# Mutating a minibinder against an archaeal EF1B domain

Target sequence: MGKMLVIFKLYAEENGQLEGILEEAKALKSAEFKDAKREPIAFGLECLKVGFVLPDKIEGVLEKLEADLKAIPNVTEAEQAGMTLL

Starting binder, 91 residues: PPRRLRRLTLRGPRRTRTAEVEQVDDPEQVAVDIMLNGGYDAFLNNYTATAEDEDGNEVDVAPRAYNGEYIVVSDEEDDELYAFRIIGEDQ

A model of the two together, with the target as the first chain:
């Protein structure tokens, strides 16, 4: 059974919300949080890129993670930004 | 103990490239760092790879993450992940 590494971008209305979003992302049980980085978007606004490890070949795990990320308070968008098998 | 691997050859649809490499620790974290800082480049899906061990034997590996300075590959036969710093390519 392999694993996959998935990168998500999480967006908020204000940069000040990103620390709380990060703490909620770290607390999720739907995937193993690995690391995160802020990424500039425009006009001083940033998004949060987060990396998770998930089991490969288990249906629905990626959909569950995406739903859990979108449910984090103050997240306005969550989009998958990359994936590789491990 | 994990294999010591050297010389990585990537075989793509239009060219083959060989690099001298230095194996580095913590391949999973290296993959995370690559993917957070440059994103996955889809060209890896079109490549196969071999590495050379210290005895000169070829080891088939699958490229997983790459950013020009570091590459992560897997050896699916023994379910091992390897990370390398690229130290010499393009003479």

The target is an archaeal protein containing the guanine nucleotide exchange domain of translation elongation factor EF1B beta/delta. All structures and binding changes here are computed predictions, and none has been checked by measurement.

The site lies mostly on the target's beta strands. Target residues are always labelled as such below, and all others belong to the binder.

The binder's first helix lays V32, M35 and L36 over a patch that includes target L5 and I7. Around them, E28 forms salt bridges with target K3 and K34, Q29 hydrogen-bonds to target D35, and loop residue N37 hydrogen-bonds to target K37. From the binder's strands, R64 and L81 meet the target's C-terminal stretch, T84 to L86. Each round starts from the best design so far, called the parent.

## Round 1: V30A, F84L and G88E

The V30A/F84L/G88E variant is predicted to bind better than the starting design. Position 30 is in the first helix, and 84 and 88 are in the sixth strand. None keeps a steady contact with the target before or after, so the contacts don't explain the gain. All three mutations carry forward.

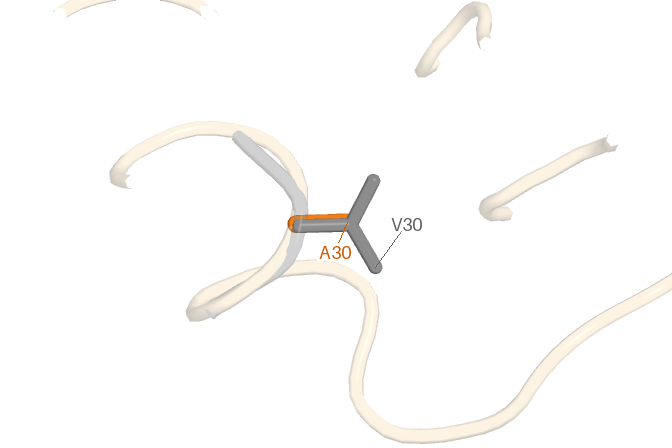
V30A, with no target residue near enough to draw; close-ups show the old side chain in gray, the new one in orange and target residues in blue. The close-ups each come from a single predicted structure, whose polar contacts are dashed; the text goes by what most predictions agree on, which may be fewer bonds.

## Round 2: Q29D, V32W and F43L

For Q29D with V32W and F43L, the predicted call is far worse, and the variant cannot be placed reliably on the target. In the parent, V32 nestles against target L5 and K34, where tryptophan may be too bulky. Q29D replaces a hydrogen-bond partner of target D35 with a charge that could repel it. Loop residue F43 has no steady contact to lose. The effects can't be separated, and the parent stays.

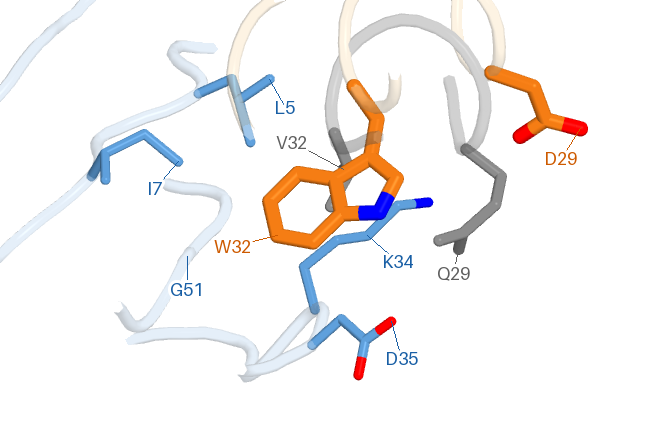
V32W and Q29D with target L5, I7, K34, D35 and G51.

## Round 3: L36D and F43Y

Next come L36D and F43Y, predicted to reduce binding sharply. The parent's L36 lies among target I7, D35, A36, K37, K49 and V50, with a backbone hydrogen bond to target K49. Aspartate would remove hydrophobic surface and put a negative charge near target D35. That is a plausible cause, but there is no trustworthy complex to inspect, and F43Y may contribute. Neither is kept.

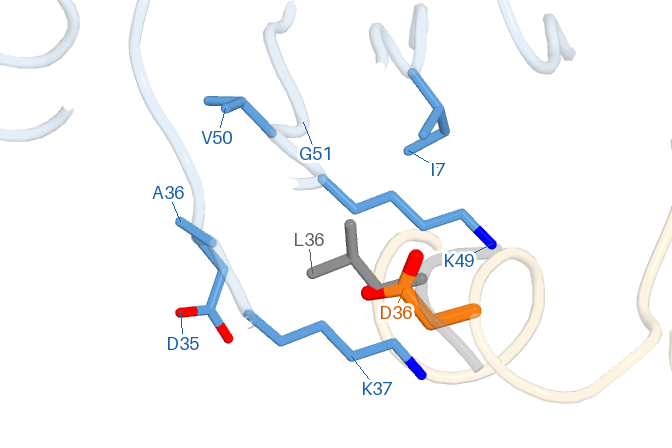
L36D with target I7, D35 to K37, and K49 to G51.

## Round 4: E28R

For E28R, binding is expected to fall. The arginine still touches target L86, but the salt bridges to target K3 and K34 are gone, along with the close fit against target K34. Those lysines probably want a negative partner on the helix, so E28 stays.

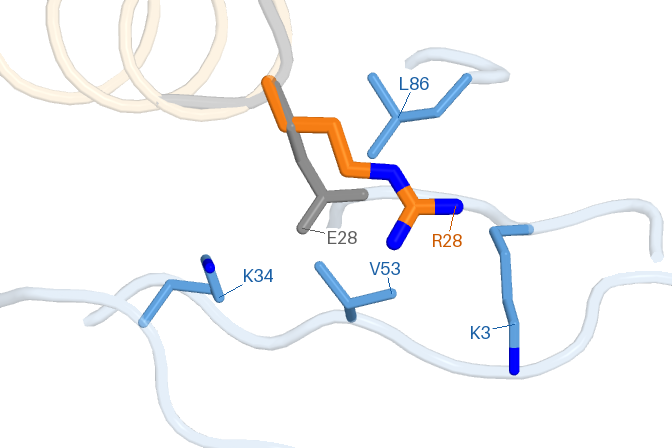
E28R with target K3, K34, V53 and L86.

## Round 5: P2R and S74E

Together, P2R and S74E are predicted to leave the binder better able to bind. Position 2, in a loop, has no steady target contact as either residue. In the fifth strand, S74 has none either, while the longer E74 just grazes target M1 and L86. So faint a contact hardly explains the gain, and neither mutation can take sole credit. This variant becomes the parent.

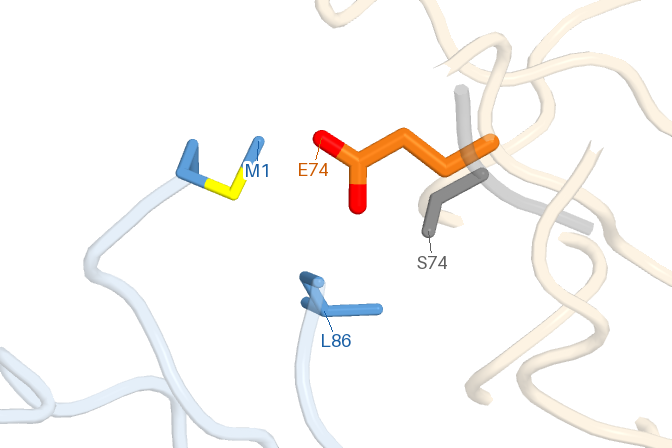
S74E with target M1 and L86.

## Round 6: V32T and D41Y

The computed call on V32T plus D41Y is far worse. Threonine keeps valine's contact with target K34 but loses target L5, perhaps because a hydroxyl suits leucine poorly. In the loop, D41 rests against target T84, whereas tyrosine meets target G82 and hydrogen-bonds to the backbone of target A81. Either change could be responsible, and both are dropped despite the new bond.

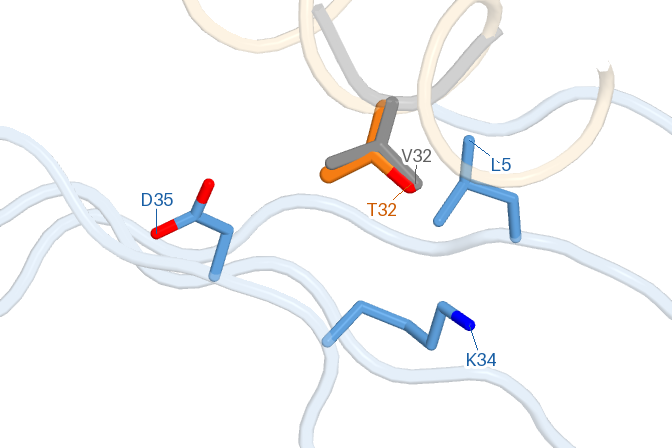
V32T with target L5, K34 and D35.

## Round 7: E69G

On its own, E69G is predicted to weaken binding greatly. This loop position has no steady target contact either way, and D41 even gains one with target M83, so the contacts don't account for the loss. Glycine might loosen the loop, or the lost charge might matter. The parent keeps E69.

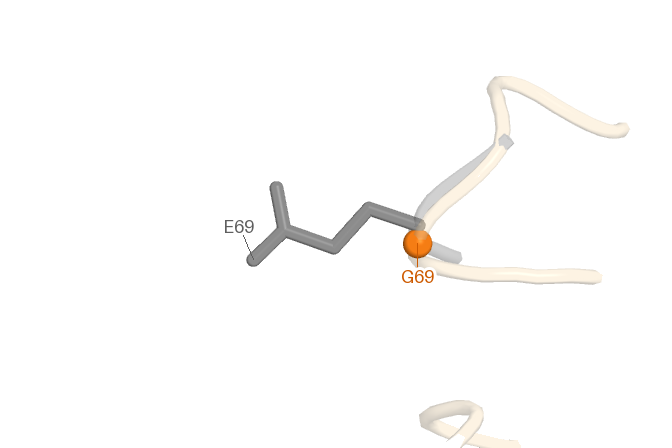
E69G, with no target residue close enough to show.

## Round 8: Q29K, R64M and D79I

With Q29K, R64M and D79I, binding is expected to fall steeply, and no dependable complex emerges. All three positions touch the target in the parent. Q29 bonds to target D35, and D79, in the sixth strand, lies against target M1. R64, in the fourth strand, has a backbone hydrogen bond to target T84 and leans on target L85. The loss can't be assigned to one mutation, and none is kept.

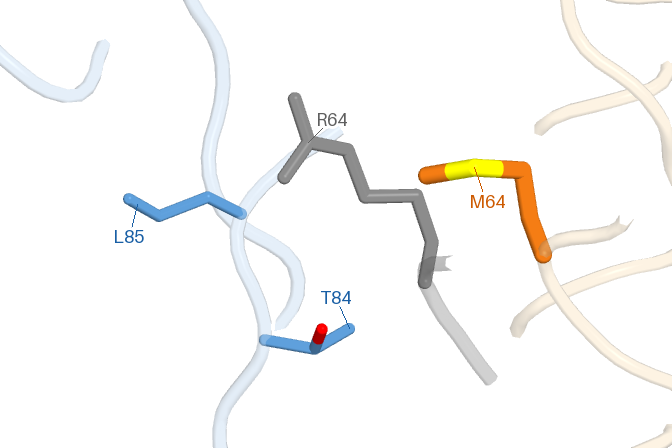
R64M with target T84 and L85.

## Round 9: E28W and D41A

The E28W/D41A variant is predicted to be much less able to bind, and its placement is uncertain. Tryptophan cannot replace the salt bridges from E28 to target K3 and K34, which fits the result for E28R. Alanine also trims the side chain that meets target T84, so both mutations may cost something. The parent stands.

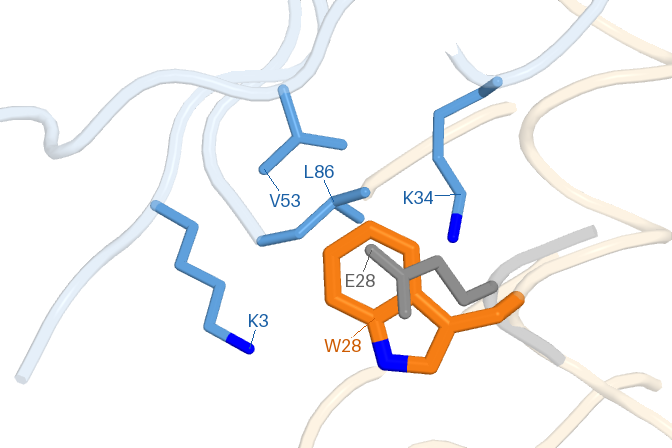
E28W with target K3, K34, V53 and L86.

## Round 10: N37L

For N37L, the predicted call is worse. Leucine still touches target K37 but cannot make asparagine's hydrogen bond to it. Since the two side chains are similar in size, the polar group is probably what counts in this loop. N37 stays.

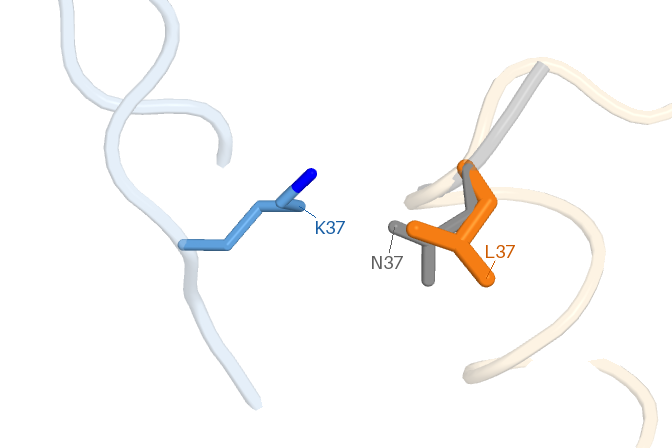
N37L with target K37.

## Round 11: D41N, A65L and D79T

This round combines D41N, A65L and D79T, for a large predicted reduction in binding. In the parent, D41 touches target T84 and D79 touches target M1, while A65 has no steady contact. A larger residue at 65 might disturb neighbouring R64, but without a reliable complex that is a guess. The set is discarded.

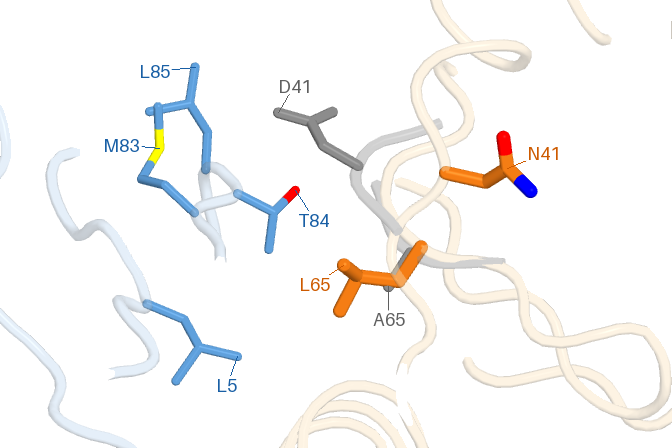
D41N and A65L, overlaid on the parent's bound position, with target L5, M83, T84 and L85.

## Round 12: D41N

For D41N alone, binding is expected to rise. Asparagine keeps the contact with target T84 and adds a hydrogen bond to the backbone of target M83. Its amide can donate a hydrogen bond where aspartate's carboxylate cannot, which likely explains the gain. D41N joins the parent, and the loss in round 11 now points toward A65L, D79T or the combination.

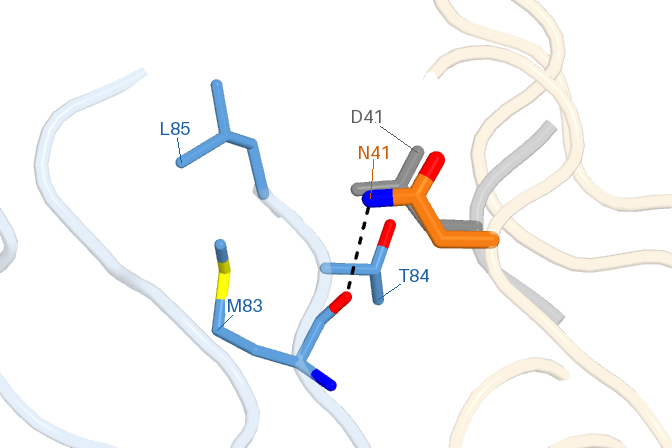
D41N with target M83, T84 and L85.

## Round 13: R64L

R64L is predicted to leave the binder far less able to bind, with no convincing bound arrangement. This isolates position 64, where arginine meets target T84 and L85. A hydrophobic residue might seem a natural partner for target L85, but arginine's reach or charge apparently matters more. The mutation is dropped.

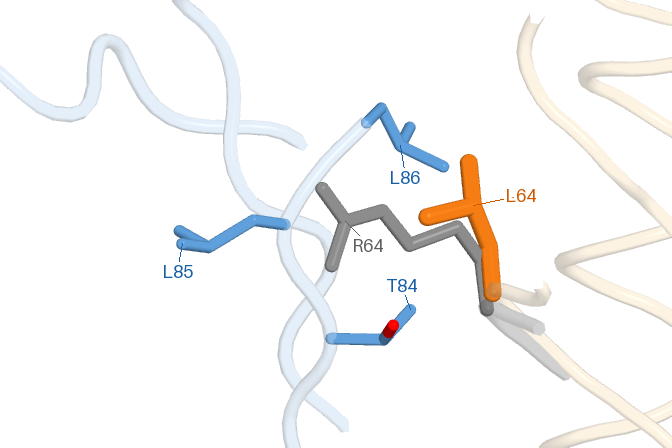
R64L with target T84, L85 and L86.

## Round 14: R64I

The computed call on R64I is far worse. Isoleucine keeps the backbone hydrogen bond to target T84, but sits against that residue instead of target L85. Elsewhere, L81 loses touch with target L86. The backbone bond alone seems insufficient, and arginine may help seat the target's whole C-terminal end. R64 stays.

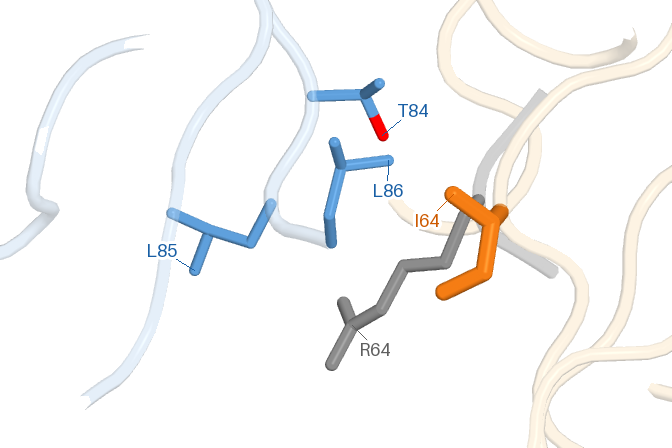
R64I with target T84, L85 and L86.

## Round 15: D33H, L36R and N41M

Taken together, D33H, L36R and N41M are predicted to reduce binding severely, leaving the complex ill-defined. D33H removes a negative charge from the helix near target D35, which could in principle help. However, L36R brings a positive charge toward target I7, K37 and K49, and N41M gives up the amide that bonds to target M83. Those costs may swamp any benefit, and the parent is unchanged.

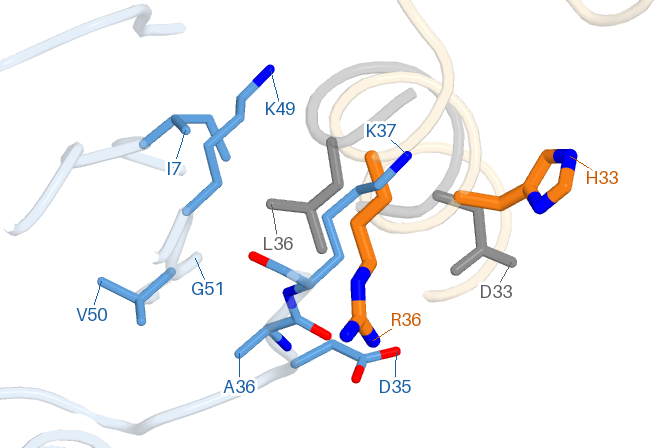
L36R and D33H, overlaid on the parent's bound position, with target I7, D35 to K37, and K49 to G51.

## Round 16: R64M and D75S

For R64M with D75S, binding is expected to drop a long way, and the binder cannot be positioned with any certainty. D75, in the fifth strand, has no steady target contact, so suspicion falls on losing arginine beside target T84 and L85. Methionine is flexible but uncharged, and the result matches the other replacements at 64, though D75S is never tested alone. Neither carries forward.

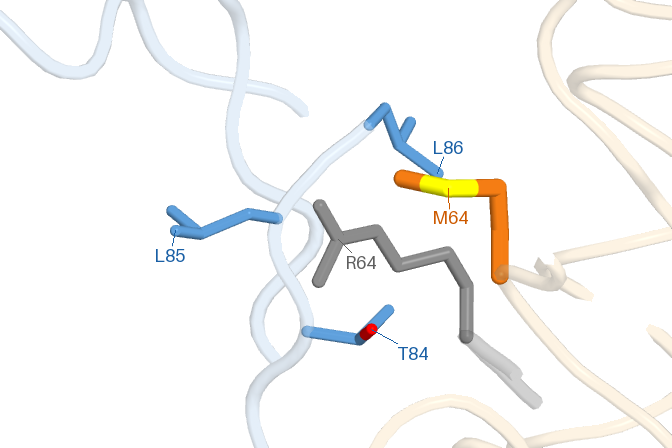
R64M with target T84, L85 and L86.

## Round 17: M35Q, L36D and L81V

The M35Q/L36D/L81V variant is predicted to bind far more weakly and yields no credible complex. The parent's M35 spans target L5, I7, G82, M83 and T84, so making both it and L36 polar probably strips the helix of its main hydrophobic anchors. L81V also shortens the sixth-strand side chain that reaches target L86. Their separate costs are unknown, and the parent stays.

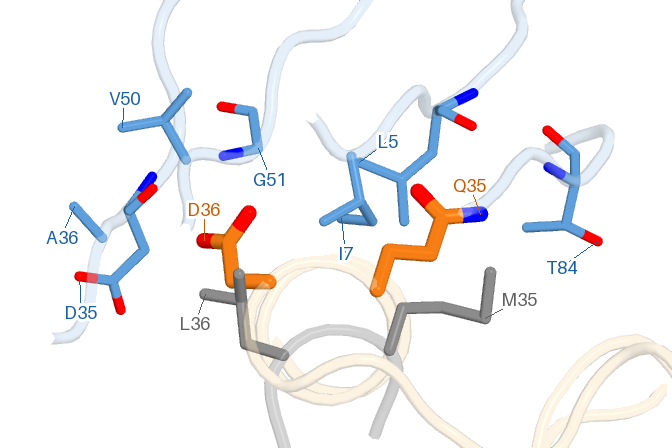
L36D and M35Q, overlaid on the parent's bound position, with target L5, I7, D35, A36, V50, G51 and T84.

## The final design: P2R, V30A, D41N, S74E, F84L and G88E

The best design is the one from round 12. It is predicted to bind far better than the start, and its interface is modelled with confidence.

Final sequence: PRRRLRRLTLRGPRRTRTAEVEQVDDPEQAAVDIMLNGGYNAFLNNYTATAEDEDGNEVDVAPRAYNGEYIVVEDEEDDELYALRIIEEDQ

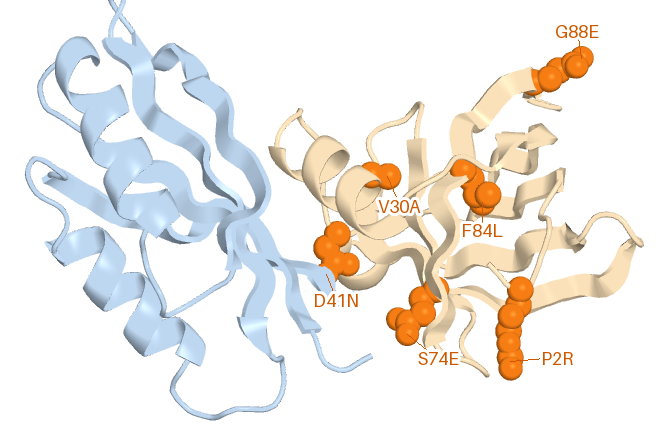
The final complex, with the target in pale blue, the binder in pale orange and side chains that differ from the start as orange spheres.

## What this target wants from a binder

The predictions favor a hydrophobic helix face, here V32, M35 and L36, over target L5, I7 and their neighbours. Variants with polar, charged or much bulkier residues there fare poorly, although each also carries other mutations.

Around that patch, single mutations give clearer support for an acid at 28 facing target K3 and K34, a hydrogen-bonding side chain at 37 for target K37, and a neutral amide at 41 for the backbone of target M83. At the target's C-terminus, the predictions favor arginine at 64, with L81 alongside against target L86.

They argue against reversing the charge at 28, putting hydrophobic residues at 37 or 64, and placing glycine at 69, a position that matters even without a steady target contact.